Mutations in a minibinder for a Macrostomum lignano VPS37 domain protein

Target, the VPS37 C-terminal domain-containing protein of Macrostomum lignano: MYPNYSLYGGQPQSQQQPPPAYEVGAVACGGGSGLDSLLAQLKRMDKEELQKLLDSDDKVAEMTSSSGELQQLGQAKQTAMAANRQTAELNFALGPRIEESRRRLAALSDEADAQRAILLETRSRLESLNSAASPDTLLTLLEAACMEADEQAESVAEALATGSLDMAGFVRQYSEARQLYHLRRAKVDWLAKETH

Starting binder, 86 residues: MSKEKEKEEKEKQKEIQEMIEEMLENSYDDFKSLYKGYFKKLIYILITKDDDDIDDEIDEIMDKITDPFKKYYKFSKKILKKVEKN

Here is the predicted structure of the unmutated complex.
């Protein structure tokens, strides 16, 4: 299991992998030039010097930036980034993200397939109803389709208002949605007259 | 496997690699801010407290700095090992 990403595979909350933490801790905490050294410097200051330091953000930043811990982390970061830029795949960090991305893509594909199946079912039912269908059933379906086209037109108008769609795209998509609405509305009005 | 699918997979892997680099940089910046904040807290404790309880507070702050340091250092070394291994 990964030490830092131990939650990744369902690691116990109270138990950990002992050897890796020991190695890192020995390197970080064993240096006399790091945080312990800064603490010793602070303990040698009187309260006026400490107050001056606390009030000076620049001095605090200077002292902490020179610490061995930050220098070690900065070097480790730069080395890892340089190696990553050249050729590398980061398998311990990439595997979980690849699996999550694949799951998300599969879920979206399943959603799209379900929506397409509903559309094809609705269209097939409408075609069957055209030859021997109840006028009330067809009218209900056509009215729902009008509402869909109207909602689509509103969504396209909203996309223009928020800037996610340019004017050329708006004109095309909005005209298409309004044409569909008016075609469907005309069919609803015609069918309603024929049945009443 | 087609060449188009191999190219798409490589582009996805490159995007994930770029996210890892961003994660390394953001985690370093977050630790740097954490380190400075607790260092200021150490200064504040040394100014305001003179009794025997101060050692326990100092030890707690030292642990709050060293635990994230160990995790980040280990994470960056693991990334380096994976990159070198190919």
């Amino acid at each position: 299991m990964y030490p830092n990403y131990s939650l990744y595979g369902g690691q116990p909350q109270s138990q950990q992998q002992p050897p890796p933490a020991y190695e890192v801790g020995a390197v970080a905490c064993g240096g006399g030039s790091g945080l312990d050294s800064l603490l010793a410097q602070l303990k040698r200051m009187d309260k006026e010097e400490l107050q001056k330091l606390l009030d000076s953000d620049d001095k605090v930043a200077e002292m902490t930036s020179s610490s061995g811990e930050l220098q070690q982390l900065g070097q480790a970061k730069q080395t890892a980034m340089a190696a990553n830029r050249q050729t590398a795949e980061l398998n311990f960090a990439l595997g979980p993200r690849i699996e999550e991305s694949r799951r998300r893509l599969a879920a979206l594909s399943d959603e799209a397939d379900a929506q397409r199946a509903i559309l094809l079912e609705t269209r097939s039912r409408l075609e069957s109803l055209n030859s021997a269908a109840s006028p009330d059933t067809l009218l209900t379906l056509l009215e729902a389709a009008c509402m869909e086209a109207d909602e689509q037109a509103e969504s396209v108008a909203e996309a223009l208002a928020t800037g996610s769609l340019d004017m050329a795209g708006f004109v095309r998509q909005y005209s298409e949605a309004r044409q569909l609405y008016h075609l469907r509305r005309a069919k609803v009005d015609w069918l309603a007259k024929e049945t009443h | 496997m087609s060449k188009e699918k191999e190219k798409e997979e490589k582009e996805k892997q490159k995007e994930i690699q770029e996210m890892i680099e961003e994660m390394l940089e953001n985690s370093y910046d977050d630790f740097k801010s954490l380190y400075k904040g607790y260092f200021k807290k150490l200064i504040y404790i040394l100014i305001t407290k003179d009794d025997d309880d101060i050692d326990d507070e100092i030890d707690e702050i030292m642990d709050k700095i060293t635990d994230p340091f160990k995790k980040y250092y280990k994470f960056s070394k693991k990334i380096l090992k994976k990159v070198e291994k190919n």

The site is an extended, mostly helical surface. Target L35, L38, L39, L42, L50, L53, L54 and V60 form a hydrophobic patch, and a long helix continues the site through L70, L73, A80, M81 and A88. The binder lays two helices against it. All structures and binding effects described here are computed, not measured.

The E21M design is compared with the starting binder, and its predicted binding is equivalent. Binder E21 packs against target M81 and R85 and forms a salt bridge with R85. Methionine keeps the packing without the charge pair, and the pose shifts. The salt bridge appears dispensable, and the mutation is not kept.

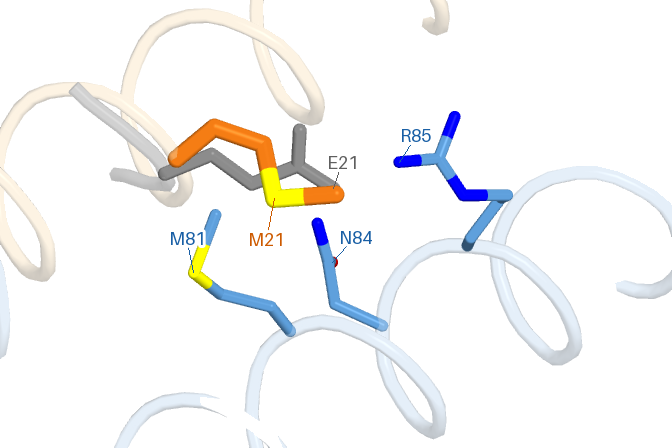
E21M beside target M81, N84 and R85, with the old side chain gray, the new one orange and target residues blue. Here and below, any dashes link polar atoms that lie close in one sampled model; the discussion ignores those that don't recur across predictions.

The E9Y design is predicted to bind more tightly than the starting binder. In the first helix, binder E9 forms a salt bridge with target R102, whereas tyrosine hydrogen-bonds to the backbone of target N91. The pose shifts, and binder V83 reaches target T87. The backbone bond may anchor this end better than an exposed charge pair. E9Y is carried forward.

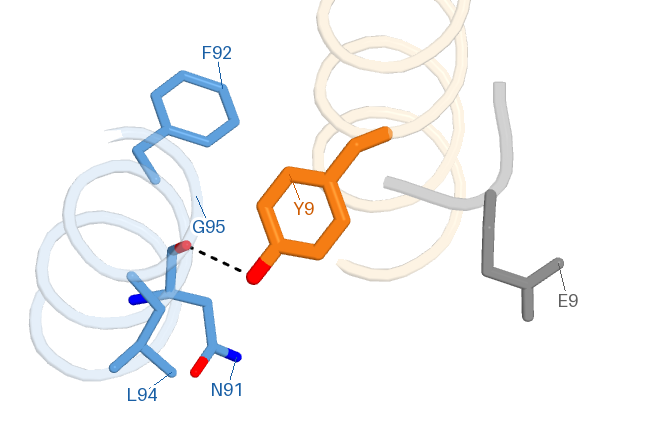
E9Y with target N91, F92, L94 and G95.

Against the best design so far, I65E is predicted to bind more weakly. Binder I65, in the second helix, packs against target L35, but glutamate finds no stable partner. Binder Y73 and S76 also lose target A76 as the pose moves. A charge probably suits this hydrophobic edge poorly, and I65 stays.

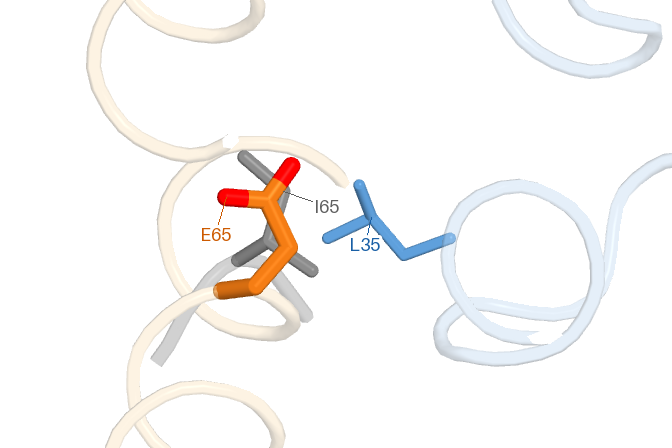
I65E with target L35.

Predicted affinity for L24Q is reduced. Binder L24 covers target A80 and M81, while glutamine keeps only M81, and several more distant contacts lapse in a shifted pose. These nonpolar partners offer an amide little, which may explain the loss. L24 is retained.

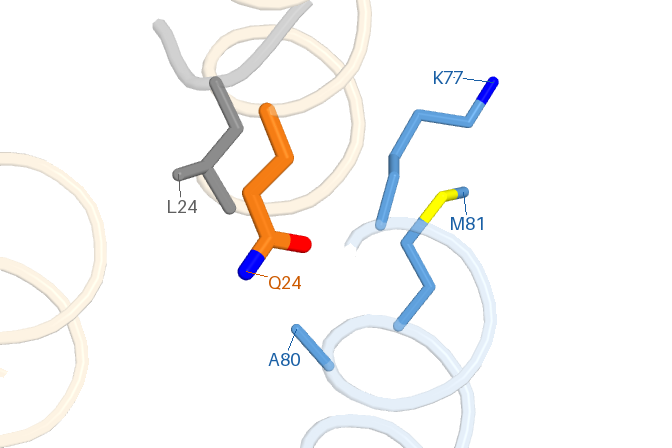
L24Q with target K77, A80 and M81.

The M62P design is evaluated against the best design so far, and its predicted binding is far worse. Binder M62 rests on target L35, D36 and L39, whereas proline only grazes L35. Binder Y35 also loses target L35. Proline lacks a backbone NH and probably distorts the second helix as well as shortening the side chain. It is discarded.

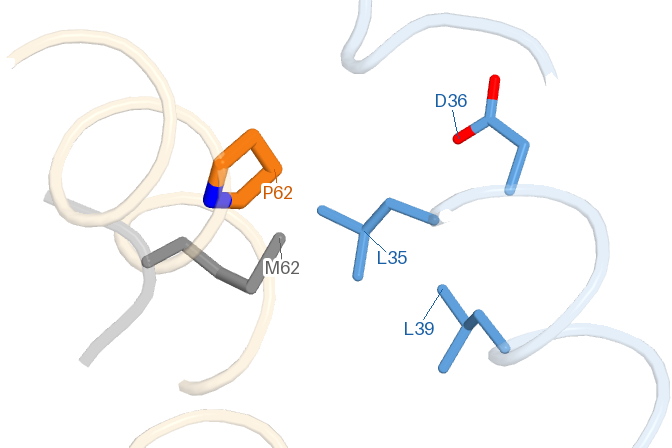
M62P with target L35, D36 and L39.

The I47L design binds more tightly than the best design so far, according to the prediction. Near the end of the first helix, leucine keeps isoleucine's contacts with target L50 and Q51 and adds target K47. Binder F39 gains target L53, and binder L42 takes up target L39 as binder M62 releases it. Moving the side-chain branch outward seems to improve the fit. I47L joins E9Y.

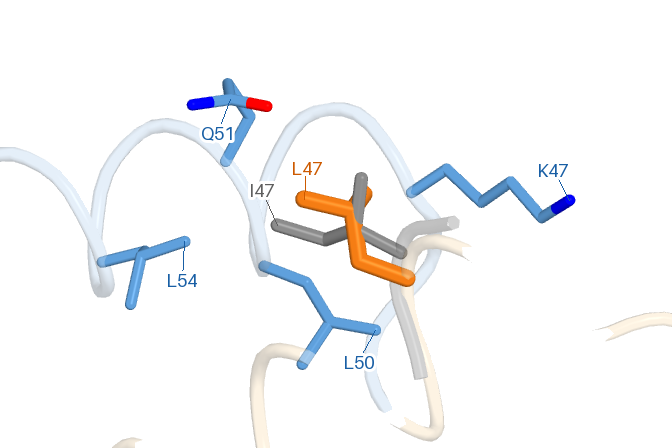
I47L with target K47, L50, Q51 and L54.

Set against this double mutant, M62L is predicted to bind about the same. Leucine keeps target L35 but loses D36. Hydrogen bonds appear elsewhere, including binder Q13 to target N91, while the far end of the second helix loses contacts. Unlike proline, a helix-compatible hydrophobic residue seems sufficient here. The mutation is not adopted.

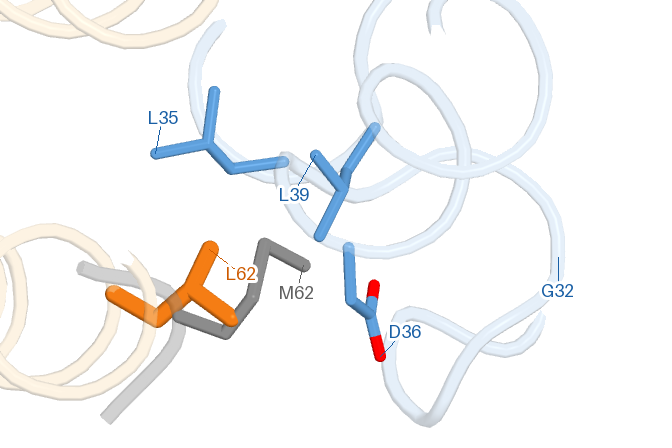
M62L with target L35, D36 and L39.

Predicted affinity for Y28F is sharply reduced. Binder Y28 lies along target L70, L73, G74 and K77, and phenylalanine keeps all but L70. In the shifted pose, binder Y35 loses both target L38 and its hydrogen bond to the target L35 backbone. The penalty may reflect this wider rearrangement more than the missing hydroxyl itself. Y28 stays.

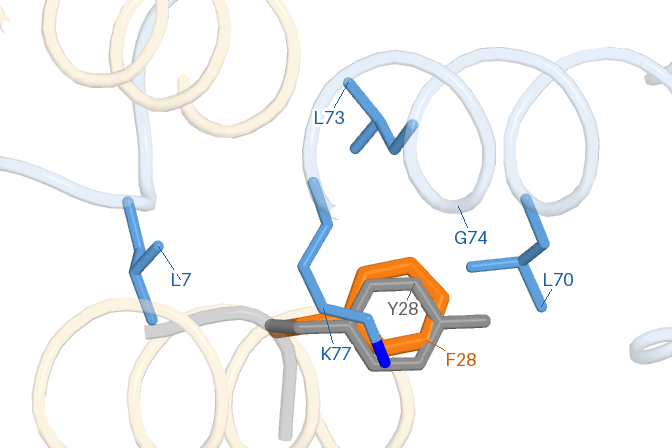
Y28F with target L70, L73, G74 and K77.

The Q17Y design is compared with the best design so far, and its predicted binding is worse. Binder Q17 makes a backbone hydrogen bond with target N84 and packs against R85 and A88. Tyrosine leaves R85, adds packing on target N84, T87 and L105, and hydrogen-bonds to N91. However, binder Y9, Y28 and F31 lose target G95, L70 and E69, respectively. The local gains may come at the expense of the overall fit, and the design is set aside.

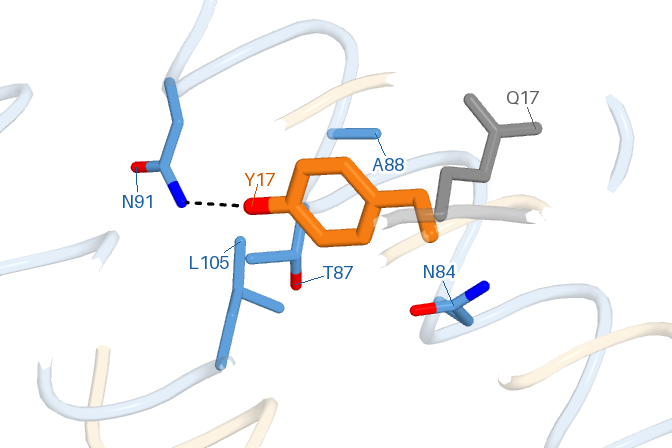
Q17Y with target N84, T87, A88, N91 and L105.

The N86D design is expected to bind about as tightly as the best design so far. The binder's terminal asparagine only brushes target T87 and N91, and aspartate makes no lasting contact, although binder Q13 gains a hydrogen bond to N91. The terminus seems to contribute little, and N86 stays.

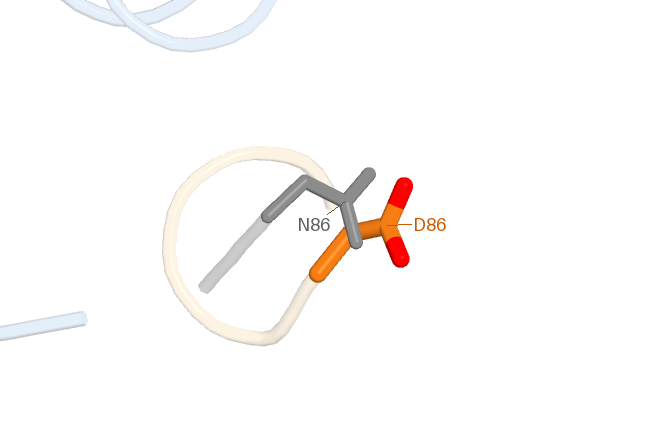
N86D, with no target residue near enough to be drawn.

For Q17Y+E21Q+M62L against the best design so far, the prediction is tighter binding. Binder Y17 now stays against target R85 and hydrogen-bonds to it, while packing on N84 and A88. Binder Q21 keeps target M81 and exchanges the R85 salt bridge for a hydrogen bond to N84. Binder L62 again keeps target L35 without D36.

Alone, Q17Y is predicted to be harmful and M62L neutral, and E21Q has no separate test. Glutamine may free R85 for the tyrosine, but no single mutation can be credited. All three are carried forward.

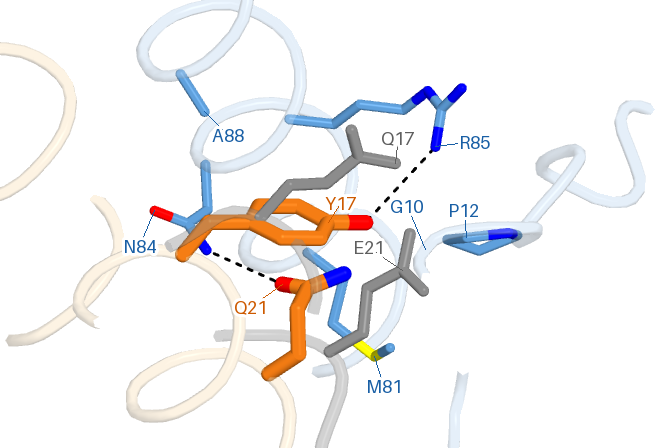
Q17Y and E21Q with target M81, N84, R85 and A88.

Predicted affinity for Y35I is severely reduced. Binder Y35 packs against target L35, L38, T64, S67, E69 and L70, and hydrogen-bonds to S67, E69 and the L35 backbone. Isoleucine touches only T64, and binder F39, L42 and L46 also lose contacts. The pocket appears to need tyrosine's reach and polar tip, which a short aliphatic group cannot supply. Y35 is retained.

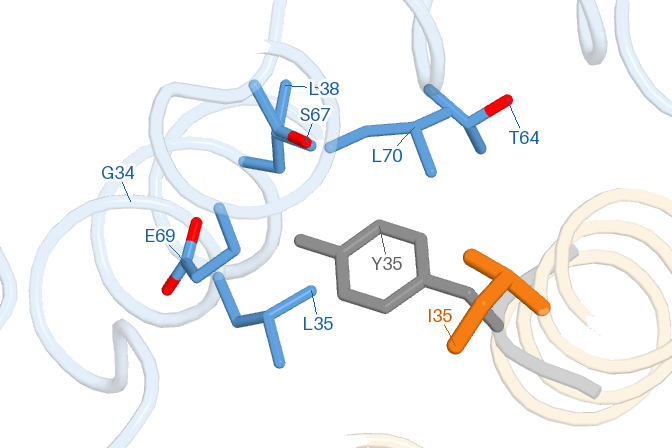
Y35I with target L35, L38, T64, S67, E69 and L70.

The Y35I+K36R+E60K design is evaluated against the best design so far, and its predicted binding is far worse. Binder I35 now makes no persistent contact. Binder R36 keeps lysine's packing on target V60 and A61 and adds T64, while binder position 60 stays off the target with either charge. Losing Y35 is enough to account for the result, so the other mutations cannot be judged. None is kept.

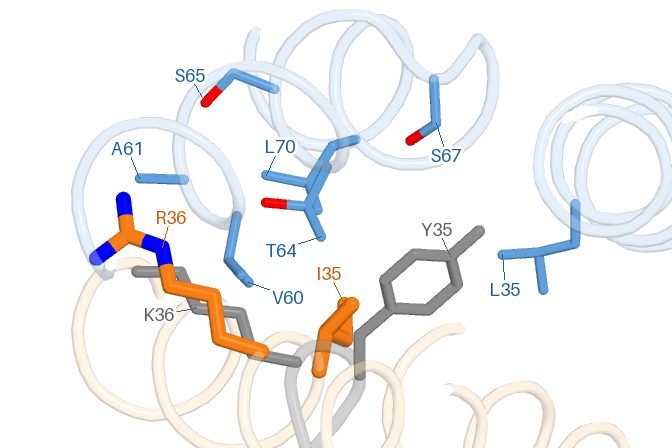
Y35I and K36R with target L35, V60, A61, T64, S67 and L70.

The Y28F design, now built on the background containing Q17Y+E21Q+M62L, is predicted to bind about as tightly as the best design so far. This time phenylalanine preserves the packing on target L70, L73, G74 and K77. The hydroxyl therefore seems optional when the ring remains seated, although the contacts do not explain why the backgrounds differ. Y28 stays.

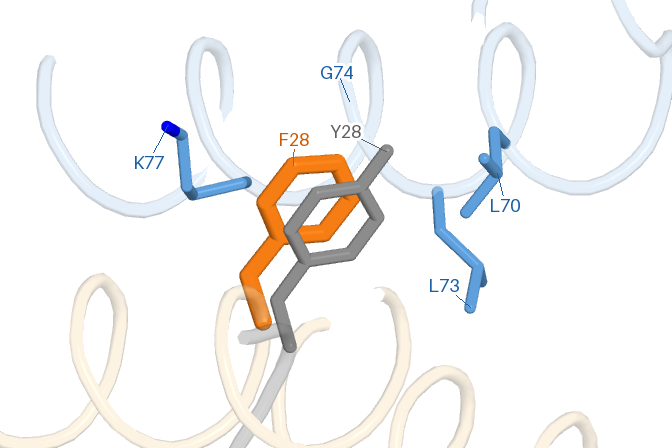
Y28F with target L70, L73, G74 and K77.

D55E and the best design so far are predicted to bind alike. Binder D55 has no regular target partner, while the longer glutamate forms a salt bridge with target K43. Binder Y17 meanwhile loses its hydrogen bond to target R85. The changes may offset each other, or the peripheral bridge may be worth little. D55 is retained.

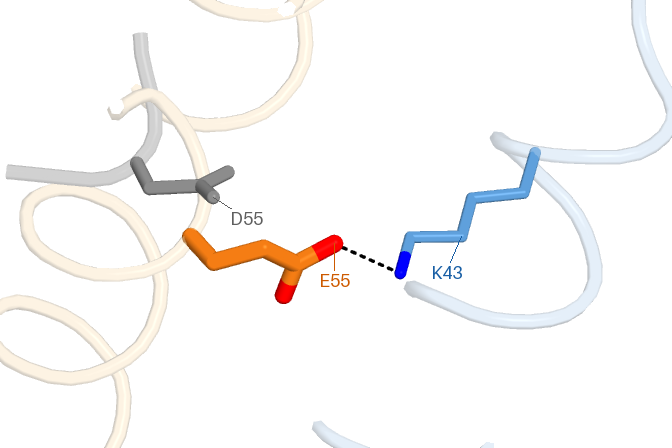
D55E with target K43.

Predicted affinity for V83Q is essentially unchanged. Binder V83 packs against target A83, N84 and T87, with a backbone hydrogen bond to T87. Glutamine keeps A83 and hydrogen-bonds to target Q86 instead. This end of the second helix apparently accepts polar or nonpolar contacts, and V83 stays.

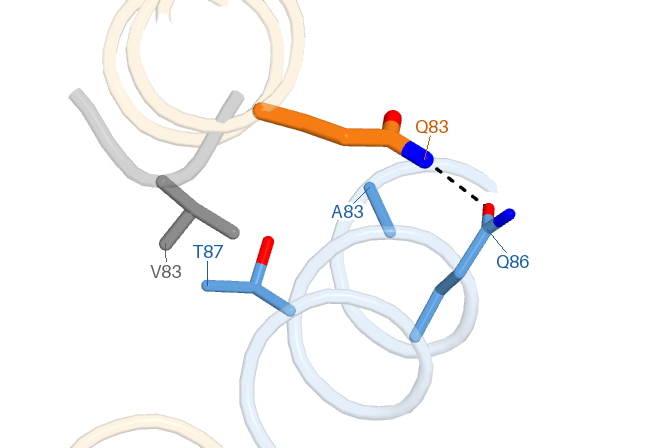
V83Q with target A83, Q86 and T87.

The K10N design is compared with the best design so far, and its predicted binding is equivalent. Both lysine and asparagine rest against target F92. Binder Q13 gains F92, while binder Y17 loses its hydrogen bond to target R85. The positive charge seems unnecessary, and the mutation is not kept.

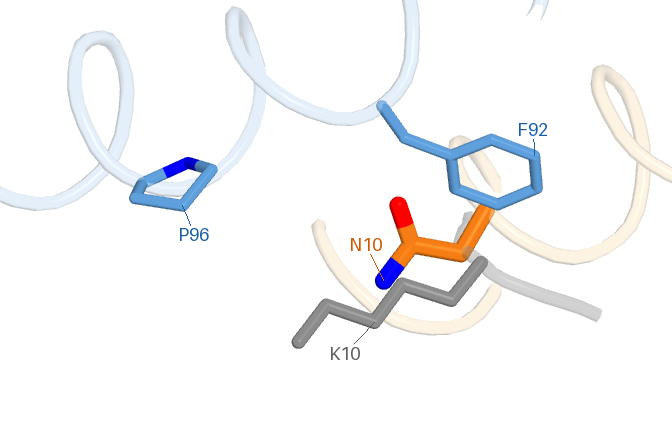
K10N with target F92 and P96.

The best design overall is E9Y+Q17Y+E21Q+I47L+M62L. It has a confidently modelled interface and is predicted to bind far better than the starting binder.

Final sequence: MSKEKEKEYKEKQKEIYEMIQEMLENSYDDFKSLYKGYFKKLIYILLTKDDDDIDDEIDEILDKITDPFKKYYKFSKKILKKVEKN

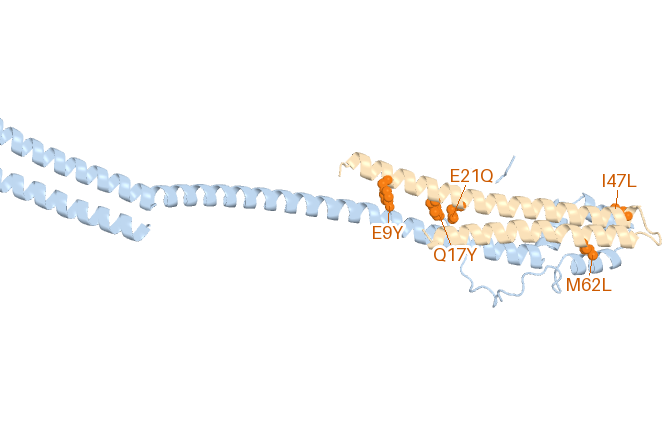
The final complex, with the target pale blue, the binder pale orange and the mutated side chains as orange spheres.

The predictions favor a hydrophobic interface anchored by binder Y35, whose ring and hydroxyl fit among target L35, L38, S67 and E69. Binder F39 and I43 cover the neighboring leucine patch, although neither is varied here, and leucine is preferred to isoleucine at binder position 47. The binder also does best with leucine at 24, an aromatic ring at 28, where tyrosine is safer, isoleucine at 65, and methionine or leucine at 62. Along the target's long helix, the predictions favor binder Y9 near target N91, and binder Y17 near target N84 and R85 when accompanied by Q21 and L62.

Binder positions 10, 55, 83 and 86 tolerate the substitutions tried, and neither adding a salt bridge at 55 nor removing one at 21 alone changes predicted binding appreciably. The changes to avoid are isoleucine at 35, proline at 62, and polar or charged replacements at 24 and 65. Mutations at 17 and 28 need reassessment in each new background.